# Antibody variants against TsaE

The target is the tRNA threonylcarbamoyladenosine biosynthesis protein TsaE from Zoogloea.

Target sequence: MHLLDESATLSIGERLAKALPDRLTIHLIGDLGAGKTTLCRGLLRGLGYLGKVKSPTYTLVEPYKDSRIVVYHFDFYRFTDANEFLEAGLDEYFEGSGIRLVEWPERAQPFLPEADLEIRLQIDSGGGRTLTLLPLSPEGRKCLQNLDSS

Starting antibody Fv, numbered sequentially along each chain: VH: EVQLVQSGAEVKKPGASVKVSCKASGYTSDLGHIHWVRQAPGQGLEWIGGIYTNVRFTKYRQKFQGRVTMTADTSTSTVYMELSSLRSEDTAVYYCARTIFSPGPSFLRQRMAVWGQGTLVTVSS VL: DVQVTQSPSSLSASVGDRVTITCRSSQSILNRFGRTLLSWYLHKPGKAPQLLIYEVSNRDSGVPDRFSGSGSGTDFTLTISSLQPEDFATYYCMQDLDSIYTFGQGTKVEIK

Structure prediction before any mutation:
Amino acid sequence: MHLLDESATLSIGERLAKALPDRLTIHLIGDLGAGKTTLCRGLLRGLGYLGKVKSPTYTLVEPYKDSRIVVYHFDFYRFTDANEFLEAGLDEYFEGSGIRLVEWPERAQPFLPEADLEIRLQIDSGGGRTLTLLPLSPEGRKCLQNLDSS
Amino acid sequence: EVQLVQSGAEVKKPGASVKVSCKASGYTSDLGHIHWVRQAPGQGLEWIGGIYTNVRFTKYRQKFQGRVTMTADTSTSTVYMELSSLRSEDTAVYYCARTIFSPGPSFLRQRMAVWGQGTLVTVSS
Amino acid sequence: DVQVTQSPSSLSASVGDRVTITCRSSQSILNRFGRTLLSWYLHKPGKAPQLLIYEVSNRDSGVPDRFSGSGSGTDFTLTISSLQPEDFATYYCMQDLDSIYTFGQGTKVEIK
Repeated sequence: MHLLDESATLSIGERLAKALPDRLTIHLIGDLGAGKTTLCRGLLRGLGYLGKVKSPTYTLVEPYKDSRIVVYHFDFYRFTDANEFLEAGLDEYFEGSGIRLVEWPERAQPFLPEADLEIRLQIDSGGGRTLTLLPLSPEGRKCLQNLDSS
Repeated sequence: EVQLVQSGAEVKKPGASVKVSCKASGYTSDLGHIHWVRQAPGQGLEWIGGIYTNVRFTKYRQKFQGRVTMTADTSTSTVYMELSSLRSEDTAVYYCARTIFSPGPSFLRQRMAVWGQGTLVTVSS
Repeated sequence: DVQVTQSPSSLSASVGDRVTITCRSSQSILNRFGRTLLSWYLHKPGKAPQLLIYEVSNRDSGVPDRFSGSGSGTDFTLTISSLQPEDFATYYCMQDLDSIYTFGQGTKVEIK
């Protein structure tokens, strides 16, 4: 789908929030400035979180526990060695209920748990964005179906 | 209350293998990080390796690489450590231990806090 | 691998004494995340090891406040401010750098 501006990216995030199950892992793929964090902000806003949202490039993970569903926002941009995932104990955040939003998931392979949904943001030559959603599990497929019917 | 219960004592001959089990109770879904530590008679504690059950990854001390295998069965909440080509110096009490995670400012605080009761493995000719 | 060396190897003490045990690593154990994963354990014959202190200075749940840990870089200390009868045991430090774990050789604390 084509997104004209930042407001469109926020709006898709808010729609996605309404489609979420209790547990889902989402991999966010795109270059710096493609809108991954803006999508996360929209999603968290849709779950009732009203604070600031910044990508946790230095802290690796930011938990959001005052939203309707607990959300863990990861950013692995600064990883130089995928073993950092295990050394920091980050695999523990993928147990139990909650939503995992993972920016730069390729930097943590092969240790990163598989996604239920992959969201790709590509910068268009005209200044907008192309958003692609790829379901990778039964839970991801159900989430996408719920999103389409909203 | 998490508890780890290990299999009973074993007597083996040199060259054999031993497989020690470690069953978690009080869990509903996962084992997390399980480590194996041994103590030979008159010696200190020695880490053998660990298994990261969520990602099916193992890490072994170099000394044991090639002789140790750690596996998990999540349906029974059980971890296994198999040590092959046993020698008399492998006589020891073998412990399993679980890492407990708690909130921290940027990533989890980690504590190897829950231990099994130990399993005596005796290797005698 | 990082080696850790405890001092003393053994000591004799009376109930009420202040006991200090040191642990020295062969290199800095500050990890790439700015954390120092140095722990202290108590071990009695026939029982499993018991965690006392994690990440240099944090007491584990239920550990009495007479136990304290300190240190930085390569030098770490466990202090028992007033030794109790149940504290006669062997004590181990353990380092975790890059998920490779090393125990010290142990310090046996005996009744004088």

All structures and changes in binding described here come from computer predictions, not from laboratory measurements.

## VH Phe57Tyr

What does adding a hydroxyl to this CDR-H2 ring do?

VH Phe57Tyr leaves predicted affinity about where it was. Both rings rest against target Leu86 and Phe111, so the hydroxyl seems to add little to this hydrophobic contact. The starting design remains the current lead.

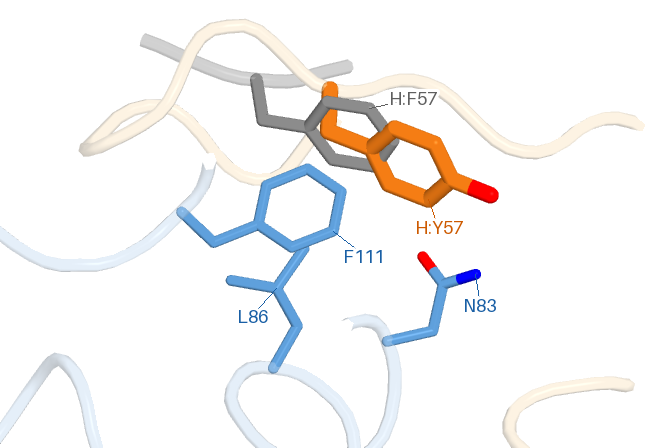
VH Phe57Tyr near target Asn83, Leu86 and Phe111, with the old side chain in gray, the new one in orange and target residues in blue. Throughout, dashed lines are the polar contacts of just the one model drawn; the text follows the consensus of the predictions, so the two can differ.

## VH Ser106Trp

How does the design fare with tryptophan in place of a small CDR-H3 serine?

VH Ser106Trp ranks worse and is dropped. The serine lies against target Thr59, whereas the tryptophan cannot be placed reliably. The large ring may lack room, but there is no dependable structure to confirm it.

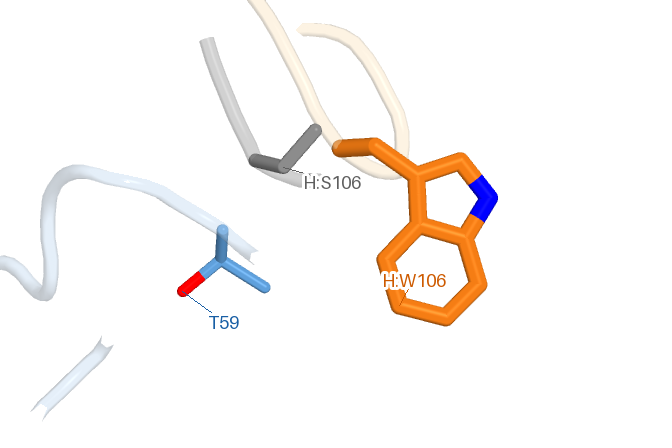
VH Ser106Trp beside target Thr59.

## VH Asn54Arg

What happens when a long, positive side chain replaces this CDR-H2 asparagine?

Predicted affinity rises with VH Asn54Arg, and this design becomes the current lead. The asparagine hydrogen-bonds to target Asp91 and Glu95 and touches Glu95. The arginine forms salt bridges with target Asp91, Glu92 and Glu95, lies against Asp91 and Glu92, and hydrogen-bonds to the Asp91 backbone. Its reach, its charge or both may suit this acidic patch.

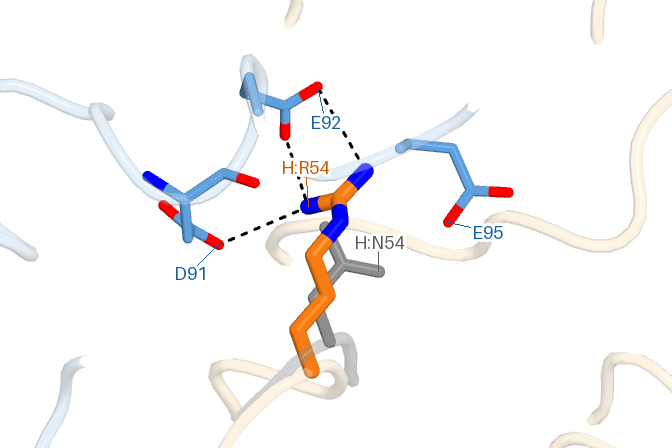
VH Asn54Arg with target Asp91, Glu92 and Glu95.

## VL Arg32His

Does it matter whether this CDR-L1 position holds arginine or histidine?

VL Arg32His ranks about level with the current lead and is not kept. The arginine makes salt bridges with target Asp81, Glu84 and Glu87, while the shorter, mostly neutral histidine retains only the packing against Glu84. Those bridges may be worth little overall, as often happens when water competes for surface charges.

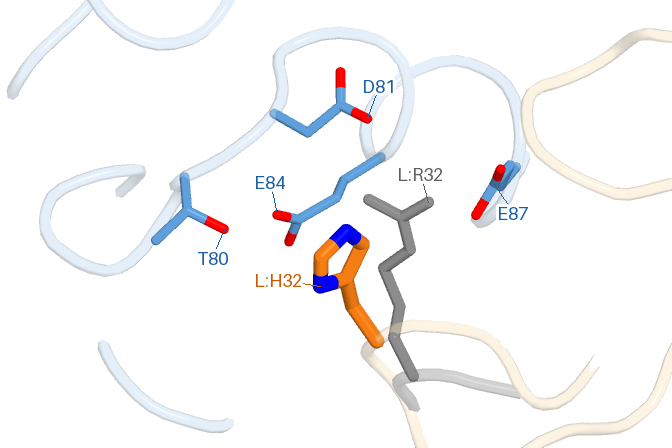
VL Arg32His with target Thr80, Asp81, Glu84 and Glu87.

## VH Val55Trp

What comes of exchanging a CDR-H2 valine for tryptophan?

VH Val55Trp is computed to be roughly neutral, so valine stays. The valine touches target Phe111, and the tryptophan extends to Leu86 and Asp91 as well.

Elsewhere, VH Phe57, Phe107 and Leu108 pick up contacts with target Asn83, Thr59 and Gly89, respectively. However, VH His33 loses its hydrogen bond and packing with target Asp91, and VH Asp30 no longer rests on target Glu95. The gains and losses plausibly cancel.

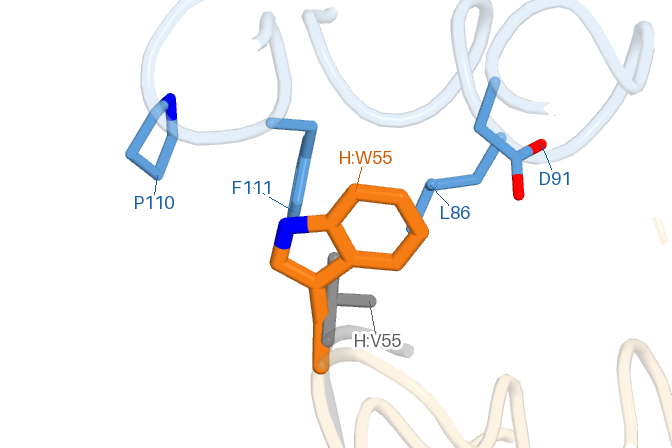
VH Val55Trp, with the old binder laid onto the new pose, near target Leu86, Asp91, Pro110 and Phe111.

## VH Gln110Arg

How does arginine compare with glutamine at this CDR-H3 position?

With VH Gln110Arg, predicted affinity hardly moves, and the current lead stands. The glutamine hydrogen-bonds to the backbone of target Glu87. The arginine trades that bond for packing against the same residue without forming a salt bridge, apparently an even exchange.

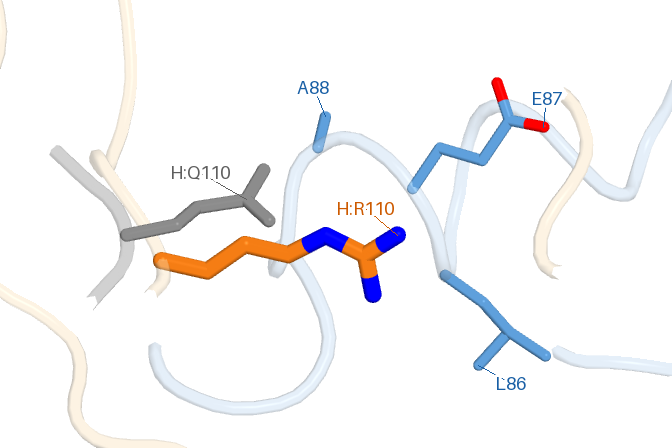
VH Gln110Arg beside target Leu86, Glu87 and Ala88.

## VL Ser99Leu

What is the effect of a larger, nonpolar side chain in CDR-L3?

VL Ser99Leu comes out ahead in the prediction and joins VH Asn54Arg in the current lead. The serine only grazes target Glu87, but the leucine nestles against Asn83, Leu86 and Glu87, probably covering nonpolar surface on this helix. In addition, VH Phe107 gains contact with target Thr59, and VL Arg32 gains a hydrogen bond to target Thr80.

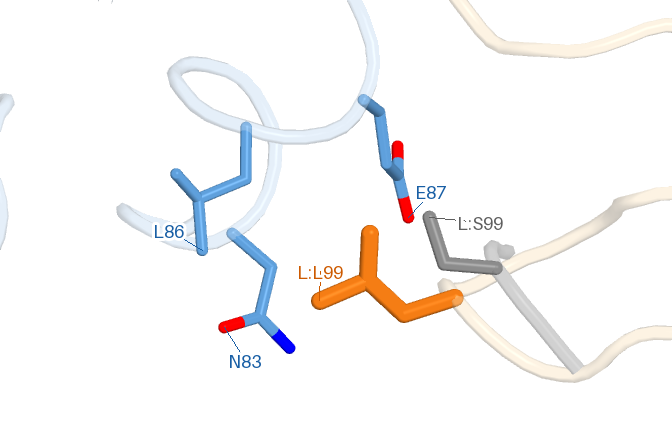
VL Ser99Leu with target Asn83, Leu86 and Glu87.

## VH Arg54Tyr

What if the new CDR-H2 arginine becomes an uncharged aromatic residue?

VH Arg54Tyr ranks about the same, and arginine is retained. The salt bridges to target Asp91, Glu92 and Glu95 disappear, but the ring lies against those same residues. This suggests that reaching across the patch can serve as well as complementing its charge.

Other contacts shift too. VH Val55 leaves target Phe111 and VL Phe33 leaves target Glu87, while VH Asp30 draws away from target Glu92 and VL Asp98 nears target Asp81.

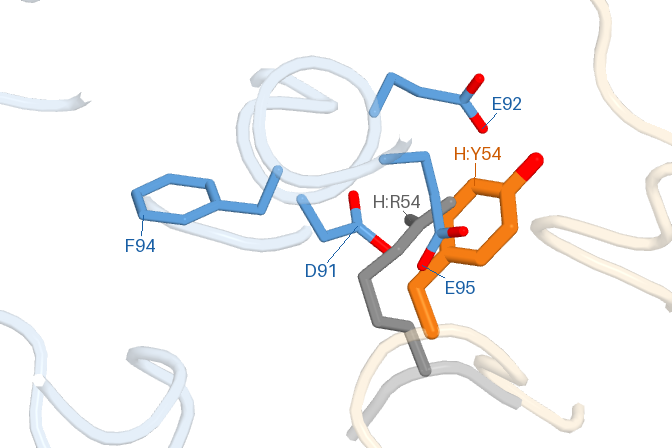
VH Arg54Tyr with target Asp91, Glu92, Phe94 and Glu95.

## VL Leu99His

How does a polar ring perform in place of the CDR-L3 leucine?

Predicted affinity falls sharply with VL Leu99His, so leucine stays. The histidine still touches target Leu86 and Glu87 and even hydrogen-bonds to their backbone, but it gives up Asn83. VH Val55 loses target Leu86 and gains Pro113, and the contacts of VH Phe107 with target Thr59 and VL Arg32 with target Thr80 vanish. The new hydrogen bonds probably fail to repay the cost of burying a polar ring and disturbing other packing.

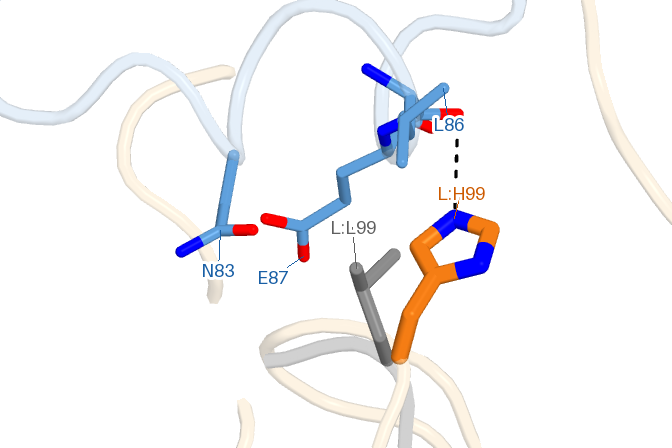
VL Leu99His beside target Asn83, Leu86 and Glu87.

## VH Asp30Lys

What does reversing a charge in CDR-H1 do?

The VH Asp30Lys design is expected to bind about as well as the current lead and is set aside. The aspartate sits near the like charges of target Glu92 and Glu95, while the lysine removes that pairing and touches Glu95. Any benefit may be offset, because VH Arg54 loses its salt bridge and packing with target Asp91, and VL Phe33 loses target Glu87.

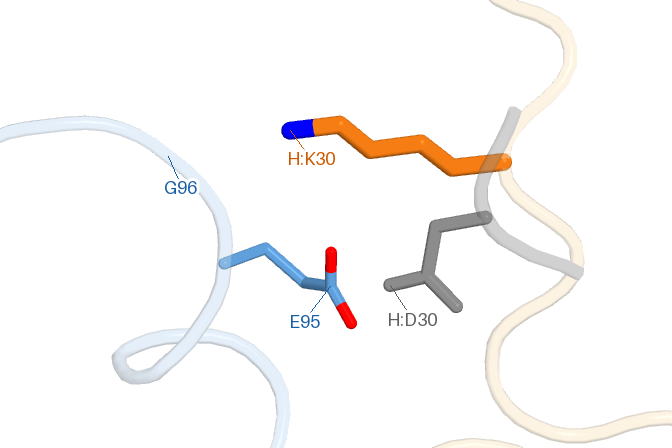
VH Asp30Lys near target Glu95 and Gly96.

## VL Leu99Ala

What follows from trimming the CDR-L3 leucine to a methyl group?

VL Leu99Ala comes out behind in the prediction and is not carried forward. Where leucine fits against target Asn83, Leu86 and Glu87, alanine merely brushes Leu86 and Glu87. VH Val55 also loses contact with target Leu86. The position seems to need size as well as nonpolar character.

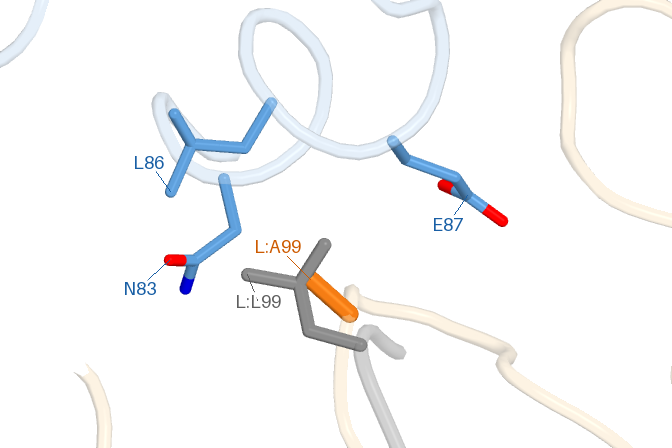
VL Leu99Ala with target Asn83, Leu86 and Glu87.

## VH Val55Tyr

Where does tyrosine stand relative to the CDR-H2 valine?

VH Val55Tyr is computed to be strongly unfavorable, and the current lead is unchanged. The valine sits against target Leu86 and Phe111, but the prediction gives no trustworthy placement for tyrosine, so contacts cannot explain the result. Bulk alone is a doubtful cause, since tryptophan is tolerated here, albeit in a design without VL Leu99.

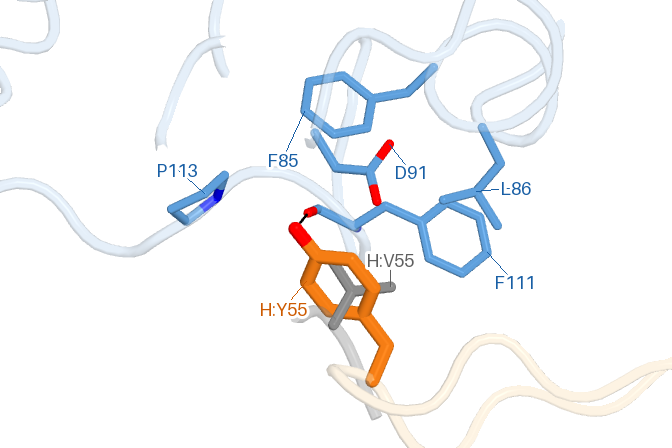
VH Val55Tyr near target Phe85, Leu86, Asp91, Phe111 and Pro113.

## VL Leu37Tyr

What changes when tyrosine replaces this CDR-L1 leucine?

The VL Leu37Tyr design is expected to be a stronger binder and becomes the current lead. The leucine has no consistent contact with the target, whereas the tyrosine hydrogen-bonds to target Glu84 and leans on Glu87.

Meanwhile, VL Arg32 stops packing against target Glu84, and VL Asp96 and Asp98 come near the like charges of target Glu87 and Asp81, respectively. The tyrosine's new contacts appear to outweigh these possible costs.

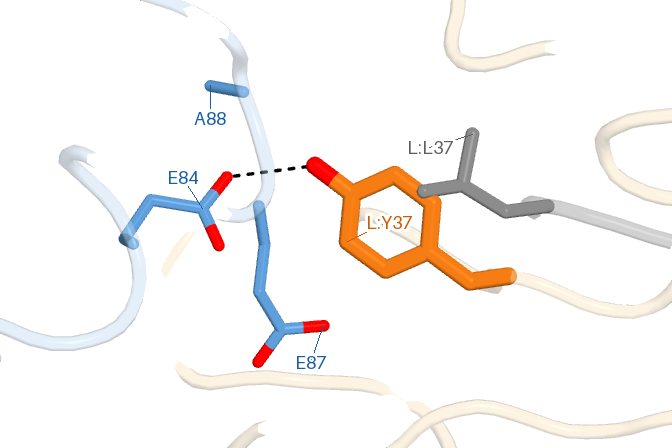
VL Leu37Tyr with target Glu84, Glu87 and Ala88.

## VL Asp98Leu

How does the design respond to losing a negative charge in CDR-L3?

VL Asp98Leu makes little difference to predicted affinity and is not adopted. It removes a like charge near target Asp81 and Glu87 and keeps this position's backbone hydrogen bond to Glu87. VL Leu99 loses its own backbone bond to that residue, while VL Arg32 gains a hydrogen bond to the backbone of target Arg78. The repulsion may be mild, or these changes may balance.

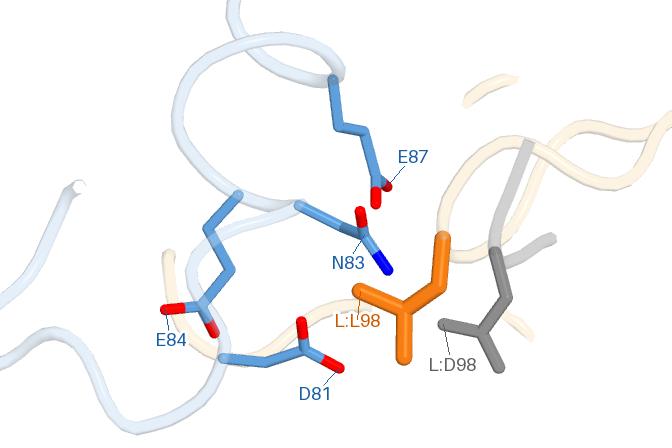
VL Asp98Leu near target Asp81, Asn83, Glu84 and Glu87.

## The highest-ranked design

The best design of the series combines VH Asn54Arg, VL Ser99Leu and VL Leu37Tyr. It ranks far better than the start, and its interface is predicted with moderate confidence.

Final sequence: VH: EVQLVQSGAEVKKPGASVKVSCKASGYTSDLGHIHWVRQAPGQGLEWIGGIYTRVRFTKYRQKFQGRVTMTADTSTSTVYMELSSLRSEDTAVYYCARTIFSPGPSFLRQRMAVWGQGTLVTVSS VL: DVQVTQSPSSLSASVGDRVTITCRSSQSILNRFGRTYLSWYLHKPGKAPQLLIYEVSNRDSGVPDRFSGSGSGTDFTLTISSLQPEDFATYYCMQDLDLIYTFGQGTKVEIK

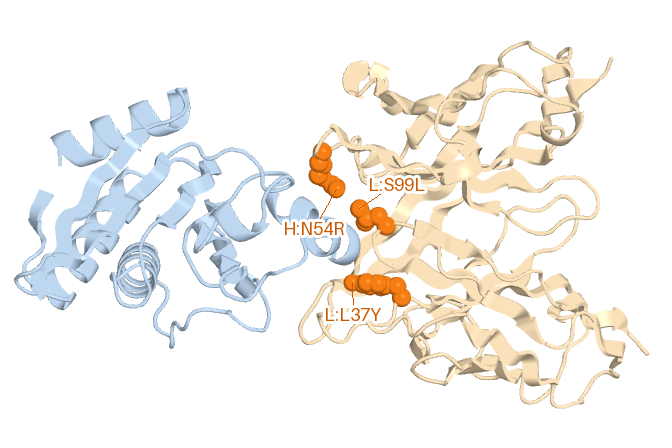
The whole final complex, with the target in pale blue, the binder in pale orange and the side chains that differ from the start as orange spheres.

## What does TsaE want from a binder?

The predictions favor side chains that reach and cover a largely helical, acidic surface with a hydrophobic patch at target Leu86 and Phe111. At VL 99 they favor a medium-sized nonpolar residue, with leucine ahead of serine and alanine and far ahead of histidine. At VL 37 they favor tyrosine, which can hydrogen-bond to target Glu84 while touching Glu87. At VH 54 they favor a large side chain that spans target Asp91 and Glu92, with arginine and tyrosine about equal.

In the modelled complex, VH His33, Tyr52, Val55 and Phe57 gather around target Leu86. VH Phe101, Phe107 and Leu108 and VL Phe33 add further packing, although no mutation tests their importance.

The predictions disfavor a small or polar residue at VL 99, tyrosine at VH 55 and tryptophan at VH 106. They also give little reward for charge matching alone, since adding a positive charge or removing a negative one at VH 30, VH 110 or VL 98 leaves the ranking about the same. Even on this acidic site, they appear to favor a close fit over a more positive binder.